# Designing a minibinder for an Echinicola MORN repeat protein

Target, a MORN repeat protein from Echinicola: MKHFLAFILLVCCYHQLSAQEVCWCDFTVLSENGRYKAKVEADDAENGKANHRSDWKIRVFEQTNGQETLLWEAPYRYAGKPMGALSNDGQYFTYVENWFYQDQSFIQIYKNGQLIPFPITGKSLGIPRRKLKKGERHYYWLAETGNPYTFKEDAAGNAYLFIRSIDGQEYPIHLEYGTFIAAS

Starting binder: GEKEPVTIEYSVRNKDGEIEEREITVPATDQEAEELYDPIDALEAQNEDGISNEEAEKDILKKADSL

Structure prediction before any mutation:
Amino acid sequence: MKHFLAFILLVCCYHQLSAQEVCWCDFTVLSENGRYKAKVEADDAENGKANHRSDWKIRVFEQTNGQETLLWEAPYRYAGKPMGALSNDGQYFTYVENWFYQDQSFIQIYKNGQLIPFPITGKSLGIPRRKLKKGERHYYWLAETGNPYTFKEDAAGNAYLFIRSIDGQEYPIHLEYGTFIAAS
Amino acid sequence: GEKEPVTIEYSVRNKDGEIEEREITVPATDQEAEELYDPIDALEAQNEDGISNEEAEKDILKKADSL
């Protein structure tokens, strides 16, 4: 039964759009240190059903001794893909789109409930399409093994988002000021 | 960048209305190879229209030979 439901969701996402892997599902992301939890939920879901027009919210909690304390919340621009990364201080939540766009931003960054402007496109990353996985309607740029992006900290405690591309390159992004500095 | 053999796979709709998988291999730098992807993506977008696009493919092959 569980496998049948998962299969139906995958088939529905595939047939709904040219964009694969769309699922309007609630989801949860833990920080790497396990101390913070992000929940993405549709507050106006009727009978457990949600879609792209639902009132999607993100809520970030600190977890201490079995208790959850709300740190921040915000309206969430959900791409229908239940994935993301949460920093080890709970301040940053990011979503990185696997579909590579030359002229559109594909990274969303929330800092303490505020959506940070991040006008980074495929052109600004400079990744040639020959190094990407070519699909029928999209190029895919994220690593296929392990977690394609995670937060790390430098020696001074600044948060970095490390994104691993499918060709094995790493792109550290310094998020302290909400700016992107491409590694090359 | 140094030029290296670059192989790009793509699909085209032939005169019989069937989708064929094809490829080109060209000595190119990453920048030069990147110049081929917009026209190839445009050609492949035409495959959804059901129209043979082998004439548009000729322009891509000519551009590849000019690298």
């Amino acid at each position: 039964m569980k496998h049948f439901l998962a299969f139906i969701l995958l088939v529905c996402c595939y047939h709904q759009l040219s964009a694969q892997e769309v699922c309007w599902c609630d989801f949860t992301v833990l920080s790497e240190n396990g101390r913070y939890k992000a929940k993405v939920e549709a507050d106006d879901a009727e009978n457990g059903k949600a879609n792209h027009r639902s009132d999607w919210k993100i809520r970030v909690f600190e977890q201490t001794n079995g208790q959850e304390t709300l740190l921040w919340e915000a309206p969430y621009r959900y791409a229908g893909k239940p994935m993301g990364a949460l920093s080890n201080d709970g301040q940053y939540f990011t979503y990185v789109e696997n579909w590579f766009y030359q002229d559109q931003s594909f990274i969303q960054i929330y800092k303490n409930g505020q959506l940070i402007p991040f006008p980074i496109t495929g052109k600004s990353l400079g990744i040639p399409r020959r190094k990407l996985k070519k699909g029928e309607r999209h190029y895919y740029w994220l690593a296929e093994t392990g977690n394609p992006y995670t937060f790390k900290e430098d020696a001074a405690g600044n948060a970095y988002l490390f994104i691993r591309s499918i060709d094995g390159q790493e792109y550290p992004i310094h998020l302290e000021y909400g700016t992107f500095i491409a590694a090359s | 960048g140094e030029k290296e053999p670059v192989t790009i796979e793509y699909s085209v709709r032939n005169k019989d209305g069937e989708i064929e998988e094809r490829e080109i291999t060209v000595p190119a730098t990453d920048q030069e190879a990147e110049e081929l992807y917009d026209p190839i993506d445009a050609l492949e977008a035409q495959n959804e229209d059901g129209i043979s696009n082998e004439e548009a493919e000729k322009d891509i092959l000519k551009k590849a030979d000019s690298l």

Every structure and binding effect here is predicted by computer, not measured.

## Round 1

Q: Is predicted binding worse or better with D30A+D38Y+E48V?

A: Far worse, so the starting binder stays. Binder Asp30 and Asp38 in the helix, and Glu48 in the following loop, form salt bridges with target Arg130, Arg129 and Arg137, respectively. Their replacements are uncharged, and the variant has no reliable placement. Lost charge pairing is a likely cause, though no single change can be blamed.

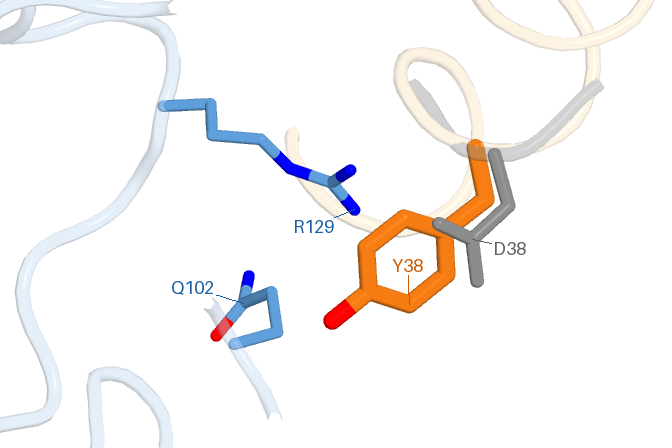
D38Y near target Gln102 and Arg129, overlaid on the earlier pose, with the old side chain gray, the new one orange and target residues blue. These views use one predicted model apiece and draw its polar contacts as dashes; the text follows the consensus of the predictions, so the two can differ.

## Round 2

Q: Can you tell me whether E9I+P27N leaves predicted binding better or worse than the running best?

A: Better, and both changes are kept. In the binder's first strand, Glu9 only grazes target Lys134, whereas Ile9 makes a backbone hydrogen bond to it. Isoleucine favors strands and may steady the backbone there. Position 27, in the second strand, has no lasting target contact either way, but could share the credit.

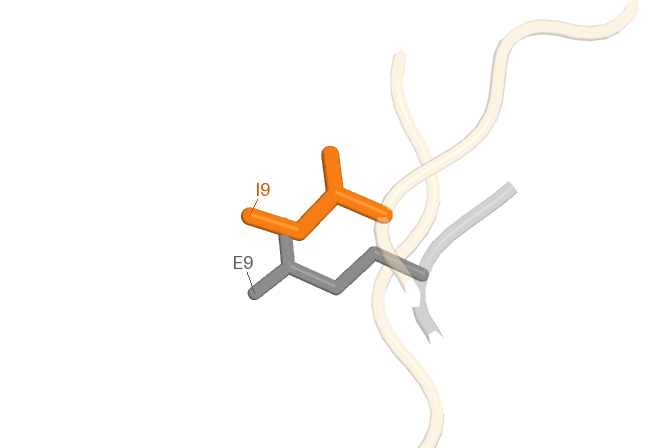
E9I, with no target residue near enough to draw.

## Round 3

Q: What happens to predicted binding if we go with S11Y+E34D?

A: It improves, making this the running best. In the binder's first strand, Tyr11 rests against target Glu136, where the small serine had no stable contact. In the helix, the shorter Asp34 gives up packing against target Pro128 but keeps the salt bridge and hydrogen bonds with target Arg129. Added aromatic surface, with charge preserved, may explain the gain.

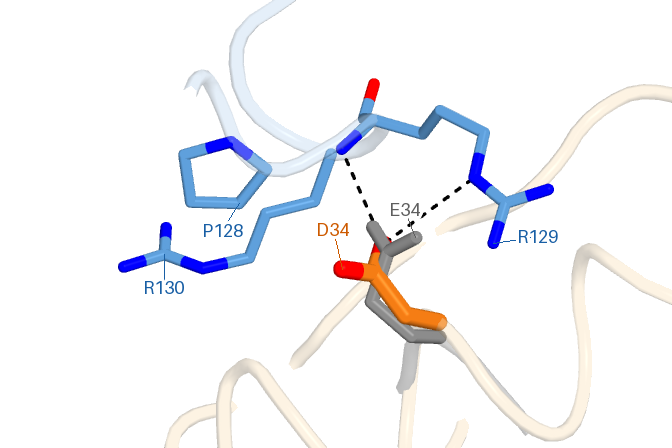
E34D beside target Pro128, Arg129 and Arg130.

## Round 4

Q: Does E44Q+G50H+S52I improve predicted binding, or is it a liability?

A: It's a liability, and is dropped. In the binder's helix, Gln44 trades glutamate's salt bridge with target Lys134 for hydrogen bonds to that lysine and the backbone of target Gly135 and Glu136. Binder loop positions 50 and 52 make no lasting contact before or after. Binder Ile19 gains packing against target Glu136, but Ile9 loses its backbone bond to target Lys134. The new contacts apparently fail to cover the losses.

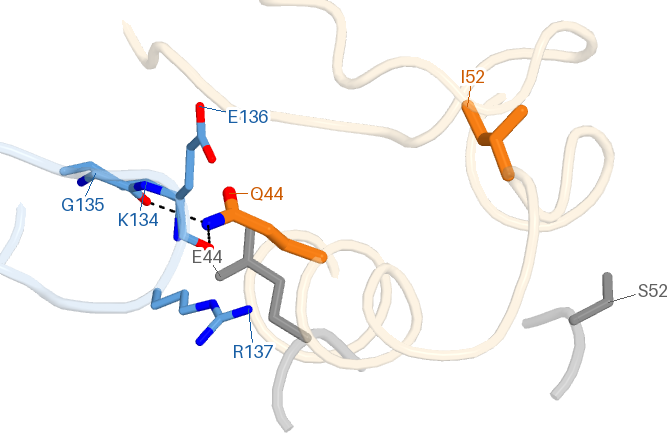
E44Q and S52I with target Lys134, Gly135, Glu136 and Arg137.

## Round 5

Q: What is your verdict on Y11D+R13E+D30P: a help, a hindrance, or neither for predicted binding?

A: A major hindrance, so the running best stands. No dependable pose emerges. In the binder's first strand, Asp11 replaces a ring lying against target Glu136 with a like charge, while Arg13 has no regular contact to lose. Pro30 removes the acid that pairs with target Arg130 and may distort the binder's helix.

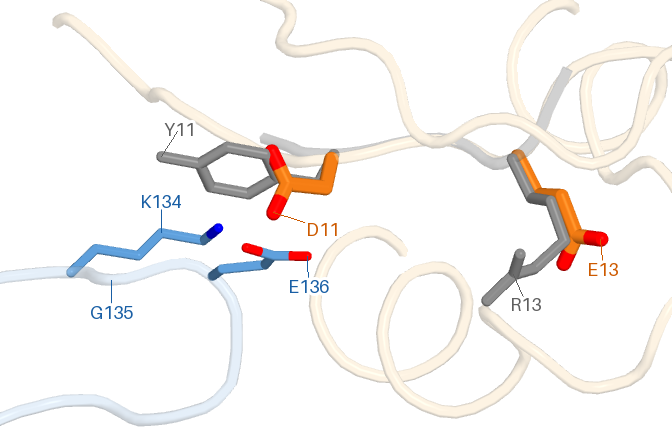
Y11D and R13E overlaid on the earlier pose, with target Lys134, Gly135 and Glu136.

## Round 6

Q: Would E4R+I40P be a step backward in the predictions?

A: Yes, a large one, and it is discarded. The variant cannot be placed with confidence. Binder Glu4, in the first strand, forms a salt bridge with target Arg130, which arginine would probably repel. Binder Ile40 only brushes target Lys134, but proline lacks the backbone hydrogen a helix needs there. Either change could be responsible.

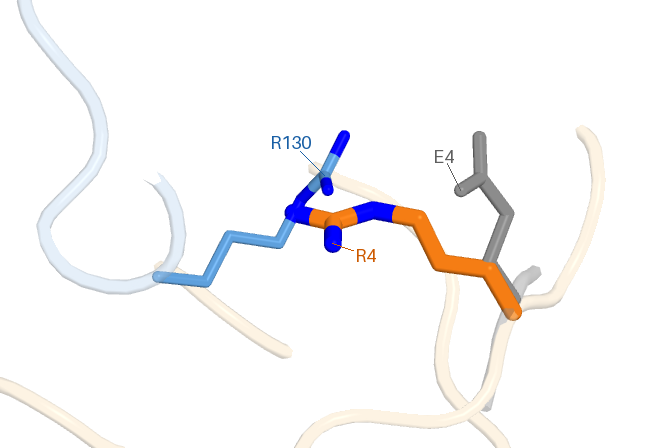
E4R overlaid on the earlier pose, beside target Arg130.

## Round 7

Q: Is binding expected to be worse or better with E44Q+G50H?

A: Far worse, so neither is kept. Binder Gln44 again swaps the salt bridge for hydrogen bonds to target Lys134 and the backbone of Gly135 and Glu136. Binder His50 finds no steady partner. Replacing a flexible glycine may strain the loop, but the contacts don't explain why this fares worse than round 4.

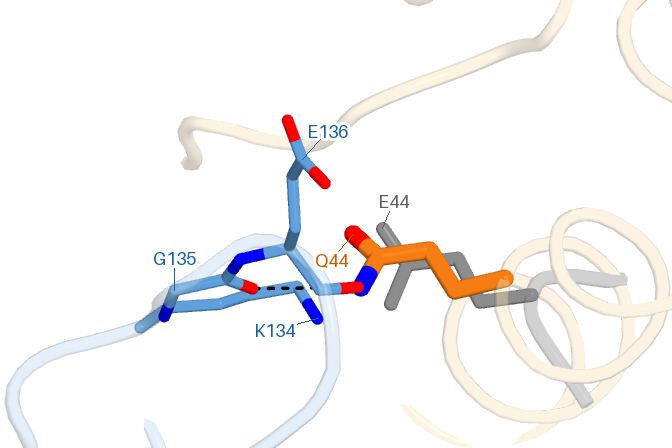
E44Q beside target Lys134, Gly135 and Glu136.

## Round 8

Q: Does R22K+E44Q leave modelled binding better or worse than the running best?

A: Worse, and the pair is set aside. Binder position 22, in the second strand, stays positive and without lasting target contact. Binder Gln44 hydrogen-bonds to target Lys134 and the Glu136 backbone. With such a mild accompanying change, the lost salt bridge is the likelier cause.

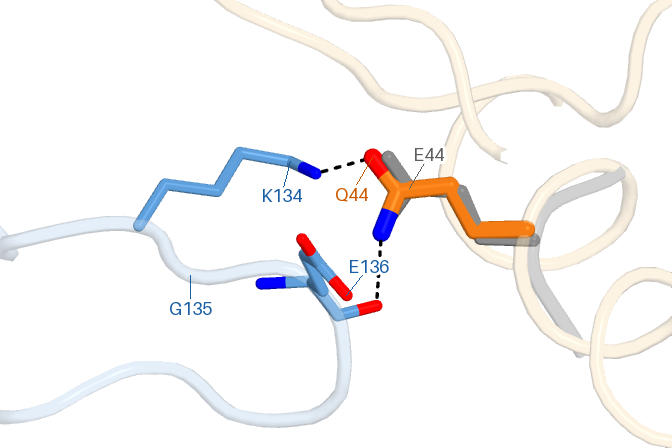
E44Q with target Lys134, Gly135 and Glu136.

## Round 9

Q: What happens to computed binding with E44Q+S52I?

A: It weakens, so the round 3 design remains. Binder Gln44 makes the same bonds as in round 8, and Ile52 adds a hydrophobic side chain to the loop without engaging the target. The shared result suggests that neutralizing binder Glu44 carries a cost in this design.

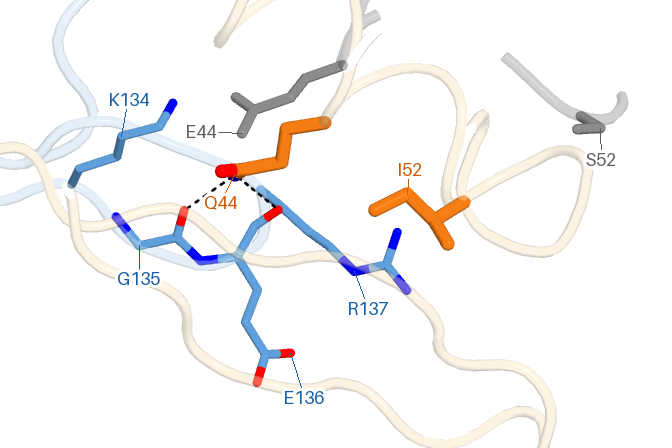
E44Q and S52I shown with target Lys134, Gly135, Glu136 and Arg137.

## Round 10

Q: Is R22K+P39L+E44Q expected to improve binding, or is it a liability?

A: It improves predicted binding, and all three changes carry forward. Only P39L separates this from round 8, so it earns the credit in this combination. Neither proline nor leucine at binder position 39 holds a target contact; removing a mid-helix proline probably lets the helix settle better.

Binder Gln44 hydrogen-bonds to target Lys134, and binder Ile9 and Tyr11 now pack against that lysine, although Ile9 loses its backbone bond. The gain comes despite binder Glu48 losing its salt bridge with target Arg137 and binder Arg13 approaching that same positive charge.

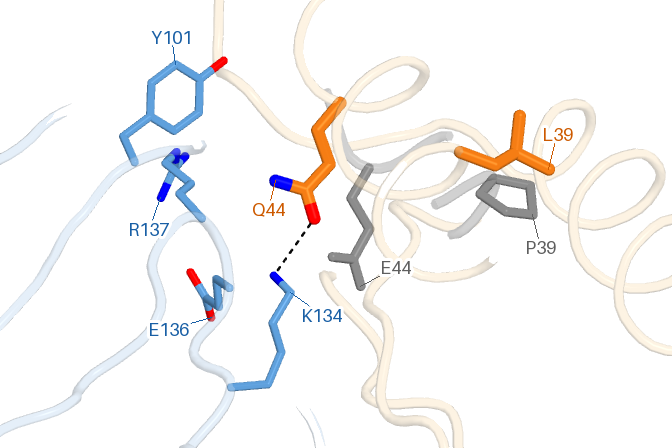
E44Q and P39L with target Tyr101, Lys134, Glu136 and Arg137.

## Round 11

Q: Could you give your verdict on Y10F+A45R: a predicted help, a hindrance, or neither?

A: A large hindrance, so round 10 stands. Binder strand position 10 loses its hydroxyl and goes from no regular contact to grazing target Lys134. Helix position 45 gains bulk and charge but no partner. Binder Gln44 gains a bond to the target Glu136 backbone, but Ile9 comes off target Lys134 and Asp49 loses its backbone bond to target Arg137. The changes may unsettle neighboring contacts.

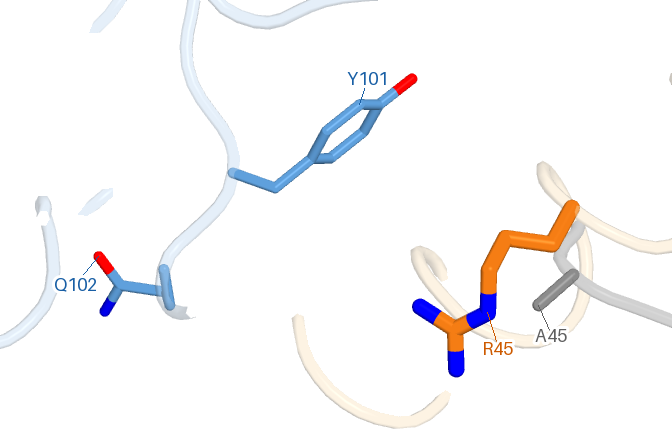
A45R with target Tyr101 and Gln102.

## Round 12

Q: Would I19K+Q44W be a step backward for this binder?

A: Yes, predicted binding worsens, and both are dropped. In the binder's second strand, Lys19 keeps isoleucine's packing against target Glu136 and adds a salt bridge. Binder Trp44 lies against target Glu136 and Arg137 instead of bonding to Lys134. In the helix, binder Tyr37 leaves target Tyr139 and packs against Lys134, while binder Asp41 switches its salt bridge from target Arg129 to Lys134. The bulky ring may push the helix into a poorer fit.

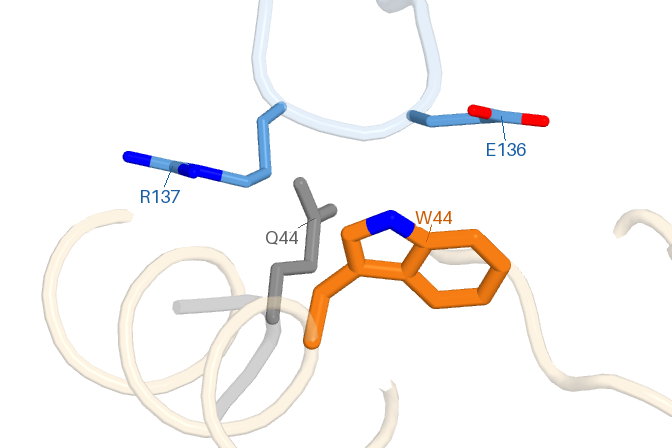
Q44W beside target Glu136 and Arg137, with the old binder overlaid on the new pose.

## Round 13

Q: Is modelled binding worse or better with D38Y+G50D?

A: Far worse, leaving the running best unchanged. Binder Tyr38 lies against target Arg129 but cannot replace aspartate's salt bridge. Binder Asp34 also loses its salt bridge and a backbone bond to that arginine. Binder position 50 just skims target Glu136 and Arg137 either way. As in round 1, losing charge around Arg129 is a plausible cause, though replacing glycine may contribute.

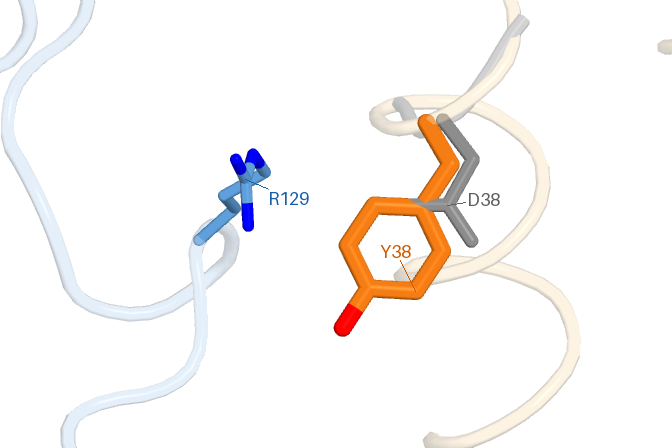
D38Y beside target Arg129, with the old binder overlaid on the new pose.

## Round 14

Q: Can you tell me whether D30W+I40Q+Q44H is predicted to bind better or worse than the running best?

A: Far worse, with no trustworthy pose, so it is discarded. All three sit in the binder's helix. Trp30 replaces an acid that touches target Pro128 and pairs with Arg130. Gln40 and His44 replace a glancing contact and a hydrogen bond with target Lys134. Every variant lacking binder Asp30 fares this badly, suggesting that it matters, though it is never changed alone.

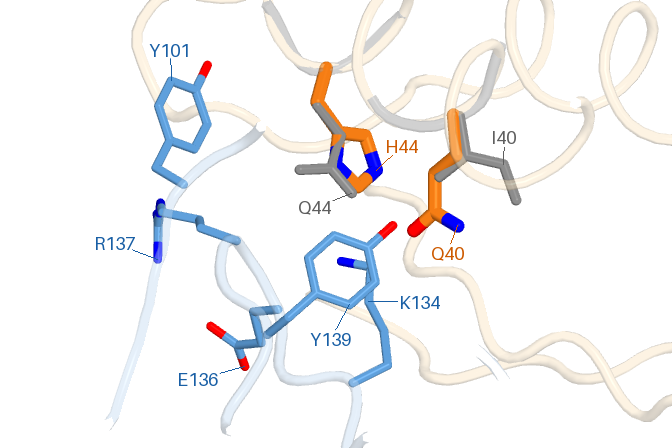
Q44H and I40Q overlaid on the earlier pose, with target Tyr101, Lys134, Glu136, Arg137 and Tyr139.

## Round 15

Q: What happens to predicted binding if we go with R13E+I51D?

A: It gets much weaker, and neither is kept. Binder Glu13 removes a like charge near target Arg137 but gains no salt bridge. In the binder's loop, Asp51 loses isoleucine's packing against target Glu136 and Arg137. Binder Ile9 and Tyr11 also leave target Lys134, and binder Asp49 loses its bond to target Arg137. Lost hydrophobic contact probably outweighs any relief from repulsion.

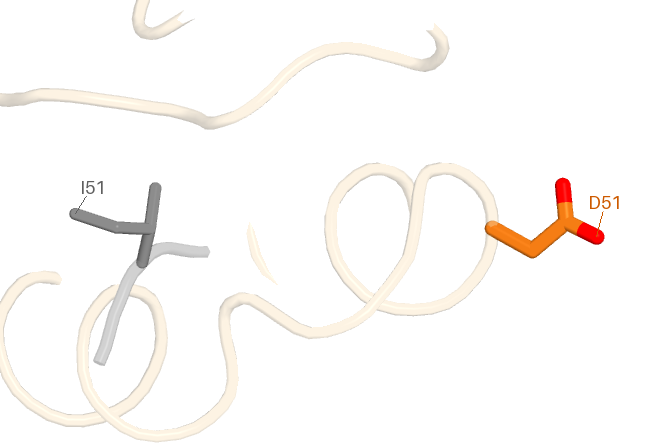
I51D, with the old binder overlaid on the new pose and no target residue near enough to draw.

## What the target wants

The overall best comes from round 10 and carries E9I+S11Y+R22K+P27N+E34D+P39L+E44Q. It has a confidently modelled interface and is predicted to bind far better than the start.

Final binder: GEKEPVTIIYYVRNKDGEIEEKEITVNATDQEADELYDLIDALQAQNEDGISNEEAEKDILKKADSL

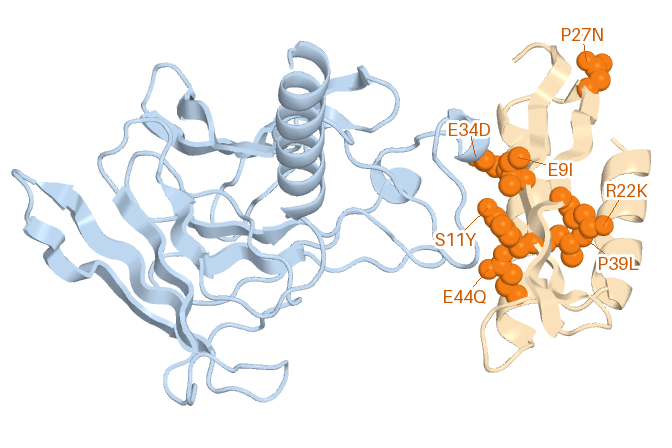
The final complex, with the target pale blue, the binder pale orange and side chains that differ from the start as orange spheres.

The predictions favor acids around the target's helical arginines: binder Glu4 and Asp30 for Arg130, and binder Asp34, Asp38 and Asp41 for Arg129. Binder Val6 packs against target Arg130, while binder Tyr37 and Asp41 engage target Tyr139.

Along the target's loop from Lys134 to Arg137, they favor hydrophobic or aromatic side chains, which can lie against the carbon stems of charged residues: binder Ile9, Tyr11, Ile19 and Ile51. Binder Gln44 hydrogen-bonds to target Lys134, but is never shown to beat glutamate. Leucine is favored over proline at binder position 39.

They argue against removing the arginine-facing acids, putting prolines in the binder's helix, placing aspartate at binder positions 11 or 51, crowding position 44 with tryptophan, or replacing Gly50. These cautions are inferences, since each change comes paired with others.